# A helical minibinder against coenzyme F420-0:L-glutamate ligase

The starting design was a 63-residue minibinder that laid two helices against its target, coenzyme F420-0:L-glutamate ligase. Every structure and binding outcome described here was computed, not measured.

Target sequence: MAPEIRIIGVEGIPEARAGDDVADLIATGLEQSGLEIETGDVLVVTHKLVSKAEGRLVALETVQPSAFAEWVAHRYGKDPRQVEVVLRESARIVRMDRGIIIAETRHGFVCANAGVDASNVPPGHVSLLPKDPDASAAHIRASLIQRFGREHAVIITDSFGRPWRNGIVNIAIGAAGMQPLLDYRGQADTFGNELRITIMAVADELAAAAELVMGKVERCPAAIVRGYRYQPGPGRAADLVMPPERDLFR

Starting binder sequence: SEEEEEEEEEFAEMVKLLAEWVKENSNGDDSDRLRRLFIELKKIFKEELEEEREERLRRRRRR

The two are predicted to dock like this:
């Protein structure tokens, strides 16, 4: 049989509110859709579902911008309240150009606005990334295994731009139950040449593929990837972050 | 020149406001992050002001 993978959107997941348990929300969607988690599945969850449940929405009216944030906002024609939030979520500023802020988050993610986002939230609000997406993934996984008794992996995703390439893709920002990297180094190819640099970011590949079903304008904040043979293990999406000493783009 | 003095004053104002932000957000556990932000933002704005000055000088020489 030719290898194949299925990607199945989970419909019927309720709108998350702060304090909700993400696993319970996903379970509701699974029941509404007549879906069950099967052993070996990878459950892919958008960070927005997690962020809403974890109280990571900020009403801008509650933000008192610093004088520095006002100075930056005036210089670049930005909302000083959003600038203040971006600064608080930033570990490092990589670039500021014509009002575009590229920042490194405390997680080590380099992205626009340190992941601060005004899309798909109520007017006058922004969302922040989850504080610890790997811990969030682990909690979701543990709860769903306890509820349904089926071993699976969990990935939490966000959409990032990339250098030199147009367009955004989904990547893994949290992972549980799987190794997010598949390391081929030291193995031989079919001609006997040693593979010296091949490490595949399989969690990112799964995140990108699942987005095709989840959709930016559709109401599937989670999907099941079925048929991919992941390597079980304690790896974390934090492992995908390039250490500073090896980062050629610093 | 008056333009260079205004640029230096703008940079000094930015540094002052940034230092105040760093101080207000310092709580001990965040000191390395705040130090890196301070250094990086100063560098970004200093380079931006120098590029603006060099562009003005290039325009003057083309005349």
């Amino acid at each position: 049989m030719a290898p194949e993978i299925r990607i199945i959107g989970v419909e019927g997941i309720p709108e998350a509110r702060a304090g909700d348990d993400v696993a319970d929300l996903i379970a509701t969607g699974l029941e509404q859709s007549g879906l069950e988690i099967e052993t070996g599945d990878v459950l892919v969850v958008t960070h927005k579902l997690v962020s809403k449940a974890e109280g990571r929405l900020v009403a801008l009216e509650t933000v008192q911008p610093s004088a520095f944030a006002e100075w930056v906002a005036h210089r670049y024609g930005k909302d000083p309240r959003q600038v203040e939030v971006v600064l608080r979520e930033s570990a490092r500023i990589v670039r500021m150009d014509r009002g575009i802020i590229i920042a490194e988050t405390r997680h080590g993610f380099v992205c626009a606005n340190a992941g601060v986002d005004a899309s798909n939230v109520p007017p006058g609000h922004v969302s922040l990334l989850p504080k610890d997406p790997d811990a969030s993934a682990a909690h979701i996984r543990a709860s769903l295994i306890q509820r349904f008794g089926r071993e699976h992996a969990v990935i939490i995703t966000d959409s990032f731009g990339r250098p030199w390439r147009n367009g955004i893709v989904n990547i893994a920002i949290g992972a549980a139950g799987m190794q997010p990297l598949l390391d081929y180094r030291g193995q031989a190819d079919t001609f006997g040449n040693e593979l010296r640099i091949t490490i595949m970011a399989v969690a990112d590949e799964l995140a990108a593929a699942a987005e095709l079903v989840m959709g930016k304008v559709e109401r599937c904040p989670a999907a099941i990837v079925r048929g991919y043979r992941y390597q079980p293990g304690p790896g974390r999406a934090a492992d995908l972050v390039m250490p500073p000493e090896r980062d050629l783009f610093r | 020149s008056e333009e260079e003095e205004e640029e230096e004053e703008e940079f000094a104002e930015m540094v002052k406001l940034l230092a105040e932000w760093v101080k207000e957000n310092s709580n001990g556990d965040d000191s390395d992050r705040l130090r890196r932000l301070f250094i990086e933002l100063k560098k970004i704005f200093k380079e931006e002001l120098e590029e603006e000055r060099e562009e003005r000088l290039r325009r003057r020489r083309r005349r």

The binder's first helix placed Met14, Leu17 and Leu18 on a helical target patch built around Phe68 and Trp71. Its second helix ran from the target loop residues Ser90 and Arg106, past the strand bearing Ile93, to Arg75 and Tyr76. Each mutant carried one change and was compared with the template, the best design up to that point.

## Leu17 to Phe

Per the model, changing binder Leu17 to Phe probably impaired recognition of the target. Both side chains reached from the first helix to target Ala67, Phe68 and Trp71. The ring found no new partner, and the contacts alone did not explain the loss.

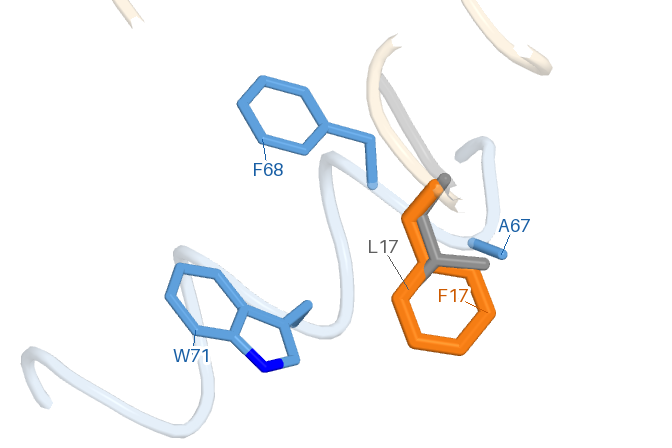
Binder Leu17 to Phe beside target Ala67, Phe68 and Trp71, with the old side chain gray, the new one orange and target residues blue. The close-ups each come from a single predicted structure, whose polar contacts are dashed; the discussion ignores those that don't recur across predictions.

## Leu17 to Ala

The Leu17 to Ala mutant ranked below the template for predicted binding. It could not be placed reliably, but a methyl group would presumably cover much less of target Ala67, Phe68 and Trp71. With both a larger and a smaller residue faring worse, leucine's size and shape seemed to suit the site.

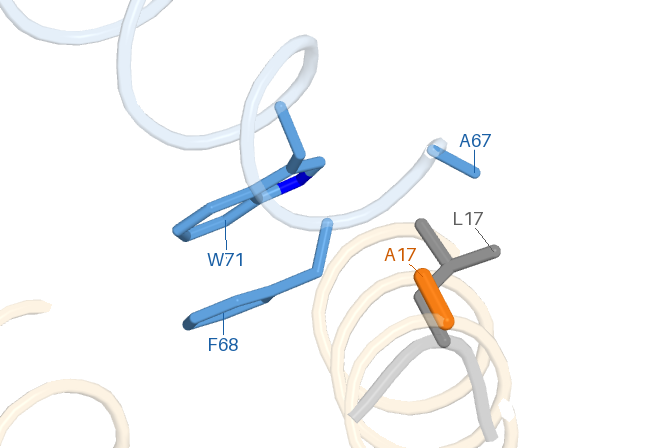
Binder Leu17 to Ala, with target Ala67, Phe68 and Trp71.

## Arg33 to Ala

The affinity of the Arg33 to Ala mutant was estimated to be lower than the template's. From the second helix, the arginine had hydrogen-bonded to the backbone of target Leu87 and Ser90 and rested against Ala91 and Arg106, despite the latter's like charge. The mutant's pose was uncertain, but alanine's side chain cannot donate such bonds.

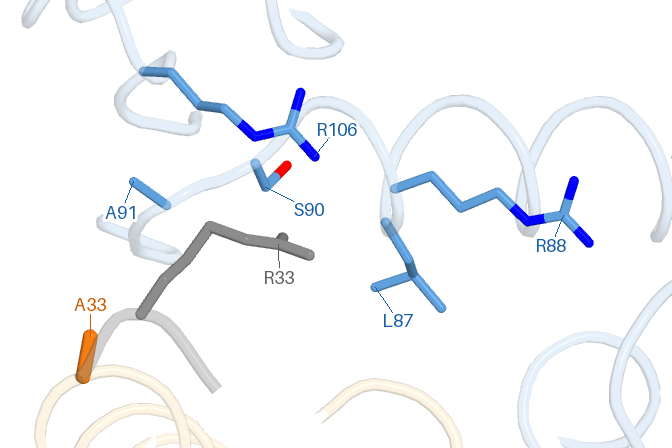
Binder Arg33 to Ala, with target Leu87, Arg88, Ser90, Ala91 and Arg106.

## Arg33 to Phe

With binder Arg33 changed to Phe, predicted binding suffered greatly. No dependable pose emerged. The ring, like alanine, lacks donors for the target backbone, and its rigid bulk may have added a further penalty.

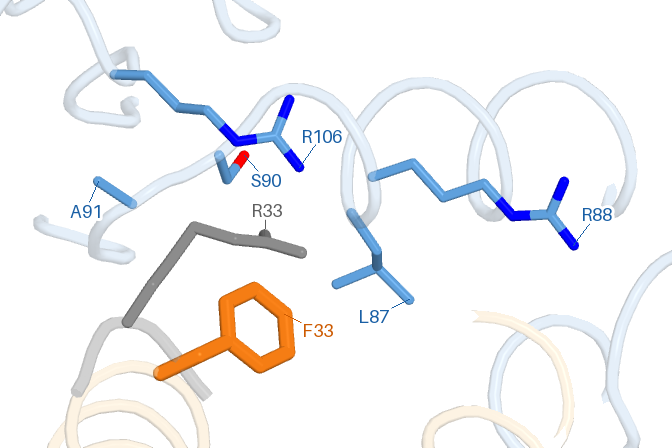
Binder Arg33 to Phe, laid onto the template's pose, with target Leu87, Arg88, Ser90, Ala91 and Arg106.

## Leu18 to Pro

The modeling suggested that binder Leu18 to Pro loosened binding severely. Leucine had touched target Phe68, whereas the mutant's placement was unresolved. Proline lacks the amide hydrogen that a helix needs, so it may have distorted the first helix as well as removing a contact.

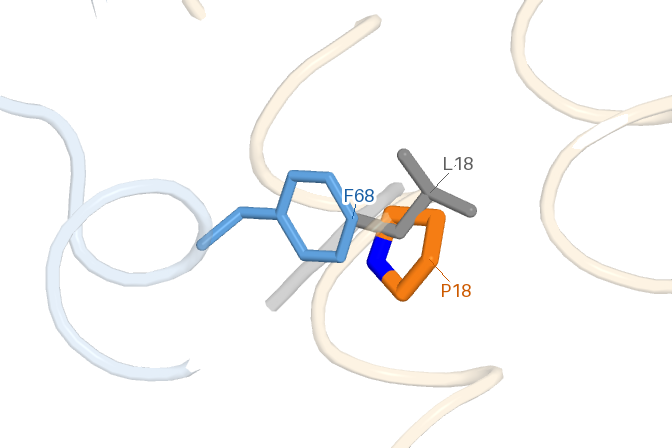
Binder Leu18 to Pro, with target Phe68.

## Phe45 to Asp

The computed outcome for binder Phe45 to Asp was a large loss. This second-helix ring had nestled among target Phe68, Trp71, Tyr76 and Met96. The mutant gave no trustworthy pose, but burying a small, charged side chain among these largely nonpolar groups would probably be costly.

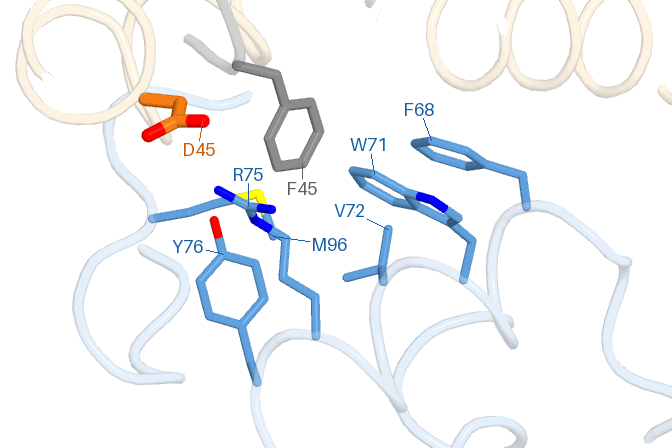
Binder Phe45 to Asp, laid onto the template's pose, with target Phe68, Trp71, Val72, Arg75, Tyr76 and Met96.

## Glu40 to Asp

According to the model, binder Glu40 to Asp probably enhanced recognition by a wide margin. Glutamate had only grazed target Arg92 and Ile93. Aspartate lay against Ile93 and hydrogen-bonded to its backbone, while binder Ile44, a turn along the second helix, gained contact with target Arg95. Being one methylene shorter apparently put the carboxylate at a better distance from the strand. This mutant became the template.

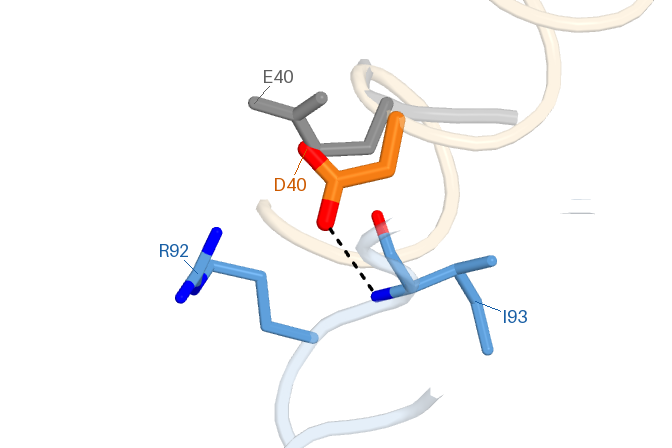
Binder Glu40 to Asp, with target Arg92 and Ile93.

## Arg33 to Gln

Against the new template, the Arg33 to Gln mutant ranked far lower for predicted binding. Glutamine still touched target Ala91 and formed a hydrogen bond to Arg106, and binder Ile44 picked up target Met96. However, arginine's bonds to the backbone of target Leu87, Arg88 and Ser90 disappeared. All three replacements removed the like-charge pairing and fared worse, suggesting that the backbone bonds outweighed any repulsion.

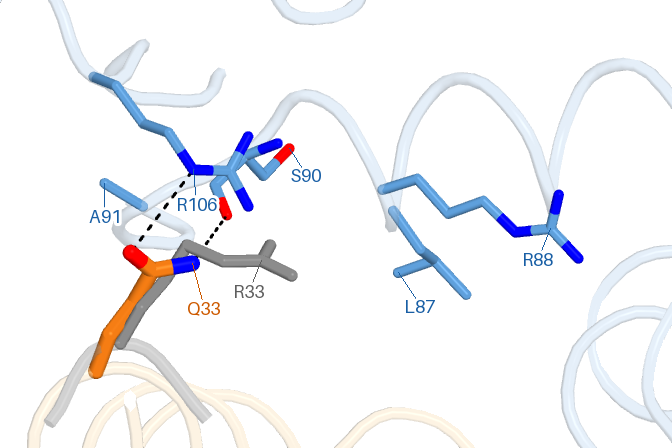
Binder Arg33 to Gln, with target Leu87, Arg88, Ser90, Ala91 and Arg106.

## Leu49 to Phe

The Leu49 to Phe mutant's estimated affinity was higher than the template's. Leucine, on the second helix, had scarcely reached target Arg75, whereas phenylalanine lay against both Arg75 and Trp71. An aromatic face pairs well with guanidinium and indole groups, which may explain the gain. Phe49 was carried forward alongside Asp40.

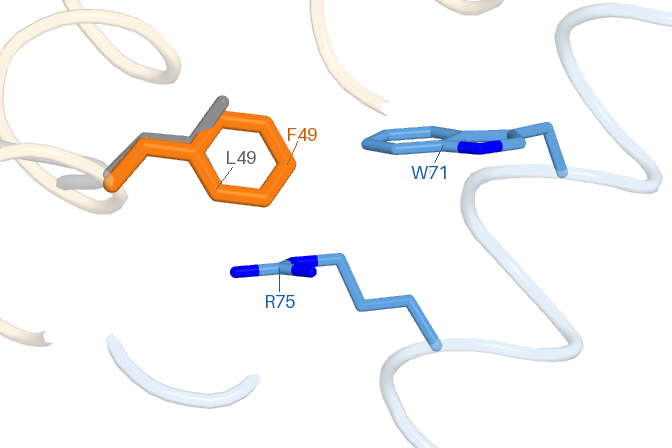
Binder Leu49 to Phe, with target Trp71 and Arg75.

## Leu37 to Arg

Predicted binding fell sharply when binder Leu37 became Arg. Leucine had covered target Ser90, Ala91, Arg92 and Ile93. Arginine traded that packing for a hydrogen bond to the Ser90 backbone and brought positive charge near target Arg106. On the same helix, binder Arg33 lost its bond to target Leu87 and its packing against Arg106, and binder Arg36 left target Arg92. This disruption apparently outweighed a contact gained between binder Trp21 and target Phe68.

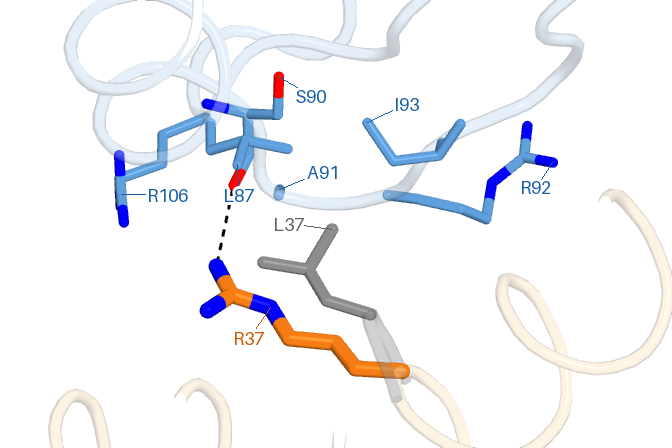
Binder Leu37 to Arg, with target Leu87, Ser90, Ala91, Arg92, Ile93 and Arg106.

## Val22 to Thr

The modeled complex suggested that binder Val22 to Thr left binding essentially unchanged. Neither residue made lasting contact with the target from this first-helix position, and the template kept valine.

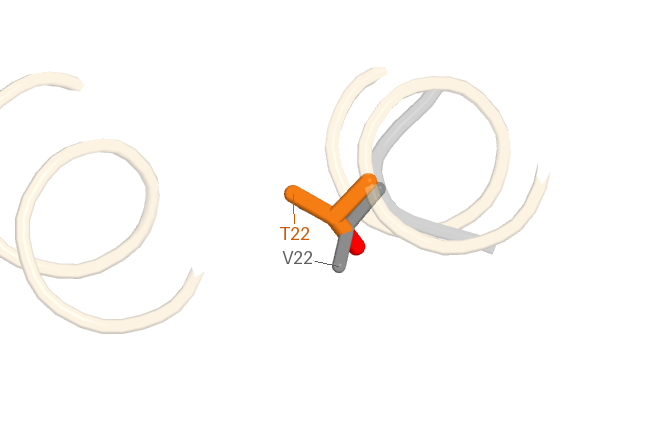
Binder Val22 to Thr, with no target residue close enough to draw.

## Asp40 to Gln

The predicted outcome for binder Asp40 to Gln was a loss. Glutamine still hydrogen-bonded to the backbone of target Ile93 but leaned on Arg92 instead of Ile93, and binder Arg36 lost its own contact with Arg92. Since glutamine and glutamate both trailed aspartate, short reach seemed to matter more than charge alone.

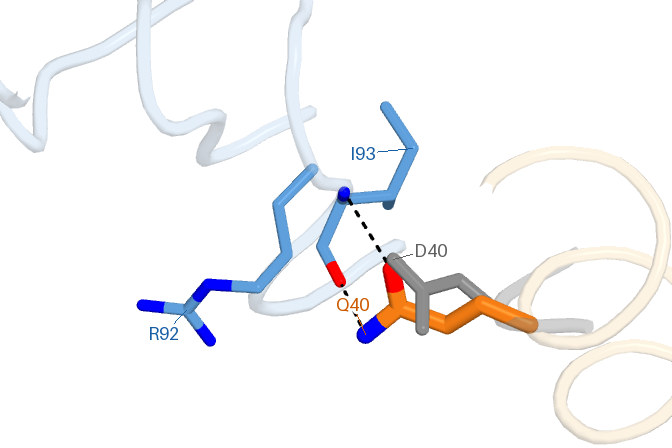
Binder Asp40 to Gln, with target Arg92 and Ile93.

## Asp30 to Glu

Per the model, binder Asp30 to Glu probably left recognition as it was. In this template the second-helix aspartate only brushed target Arg106, while glutamate formed a salt bridge with it. Competition from water and the cost of ordering a longer side chain may have offset that attraction. The change was not kept.

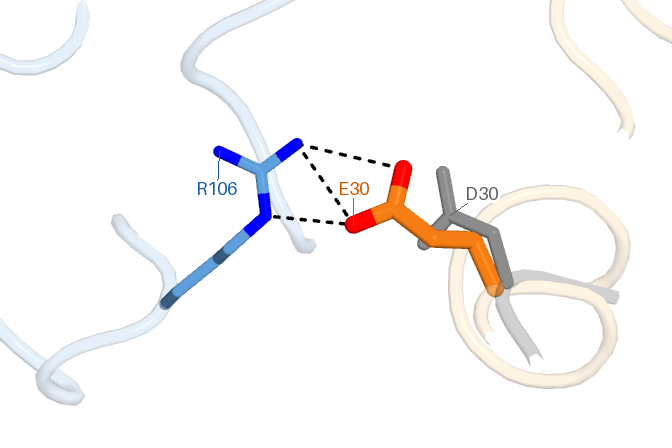
Binder Asp30 to Glu, with target Arg106.

## Lys23 to Arg

The Lys23 to Arg mutant ranked about level with the template for predicted binding. The change preserved charge at a first-helix position where neither side chain steadily engaged the target, and lysine stayed.

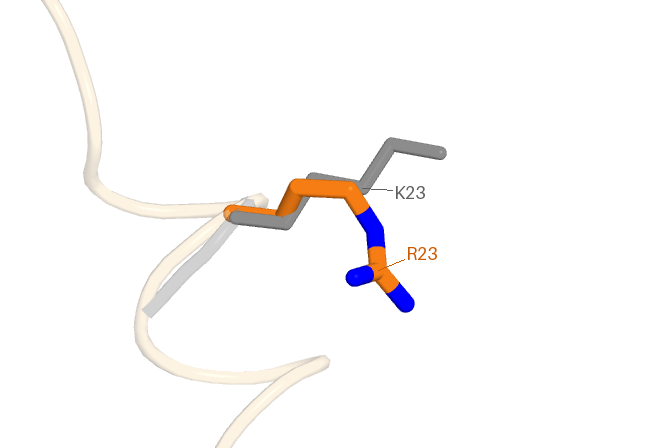
Binder Lys23 to Arg, with no target residue near enough to show.

## Glu5 to Arg

The Glu5 to Arg mutant's affinity was estimated to be close to the template's. Neither residue, early in the first helix, held a contact with the target, which probably explains why reversing the charge mattered little. Glutamate was retained.

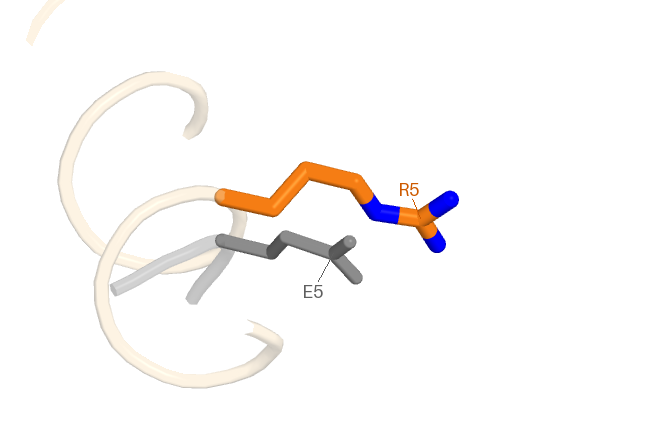
Binder Glu5 to Arg, with no target residue within drawing range.

## Leu41 to Phe

Computed binding was largely unaffected by binder Leu41 to Phe. The ring kept this second-helix position's contacts with target Phe68 and Ile93 and added Leu87 and Met96. The site apparently had room for it, but touching more residues brought no clear benefit, and leucine remained.

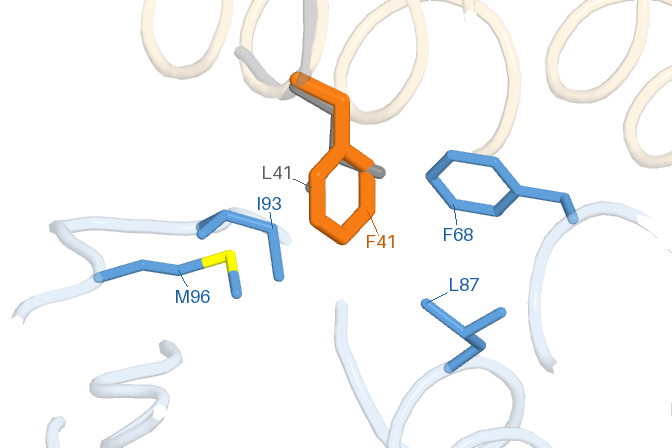
Binder Leu41 to Phe, with target Phe68, Leu87, Ile93 and Met96.

## Trp21 to Thr

In the modeled complex, binder Trp21 to Thr loosened binding greatly. From the first helix, the indole had rested on target Ser66 and Leu87 and hydrogen-bonded to Glu84. Threonine merely skimmed Ser66 and Phe68, and was probably too short to fill either role. Binder Leu37 also lost target Ala91, although binder Arg33 gained contact with target Arg88.

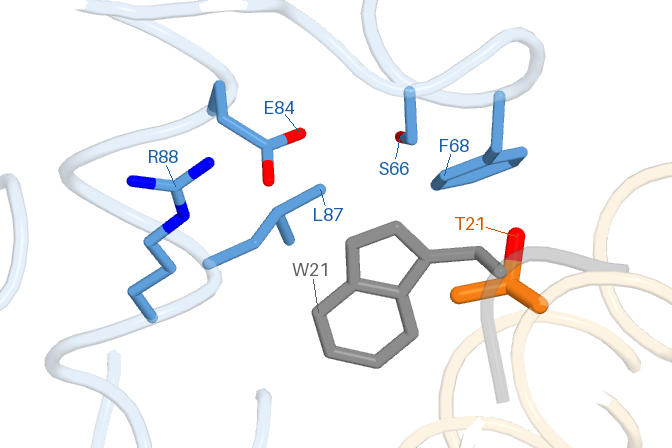
Binder Trp21 to Thr, with target Ser66, Phe68, Glu84, Leu87 and Arg88.

## The final design

The best design combined Glu40 to Asp with Leu49 to Phe. It ranked far above the start for predicted binding, and its interface was modeled with confidence.

Final binder sequence: SEEEEEEEEEFAEMVKLLAEWVKENSNGDDSDRLRRLFIDLKKIFKEEFEEEREERLRRRRRR

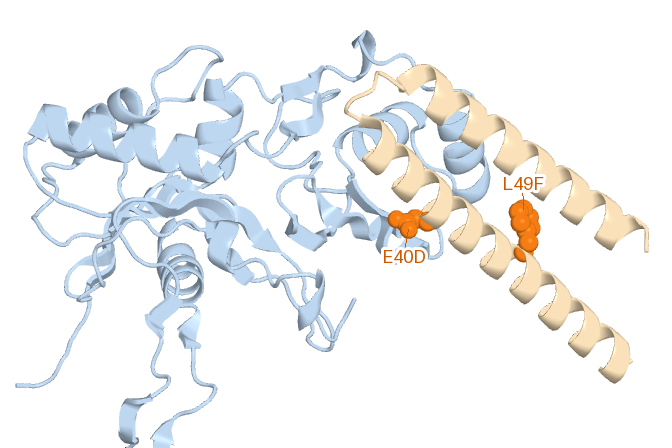
The final complex, with the target pale blue, the binder pale orange and the changed side chains, Asp40 and Phe49, as orange spheres.

## What this target wants from a binder

The predictions favored nonpolar cover for the target's Phe68 and Trp71 patch, with leucine at binder positions 17 and 18 and phenylalanine at 45 and 49. Beside target Ile93, they favored leucine at 37 and accepted leucine or phenylalanine at 41.

They also favored polar groups of the proper reach: binder Trp21 for target Glu84, binder Arg33 for the backbone of Leu87 and Ser90, and the short binder Asp40 for the backbone of Ile93. Binder Glu10, Glu48 and Glu52 formed modeled salt bridges with target Arg75, though no mutant tested their worth.

The predictions argued against charge at binder positions 37 and 45, proline within the first helix, a small residue at 21, a longer one at 40, and replacing Arg33 to relieve its like-charge pairing. Changes away from the interface, and a salt bridge from position 30, made little computed difference.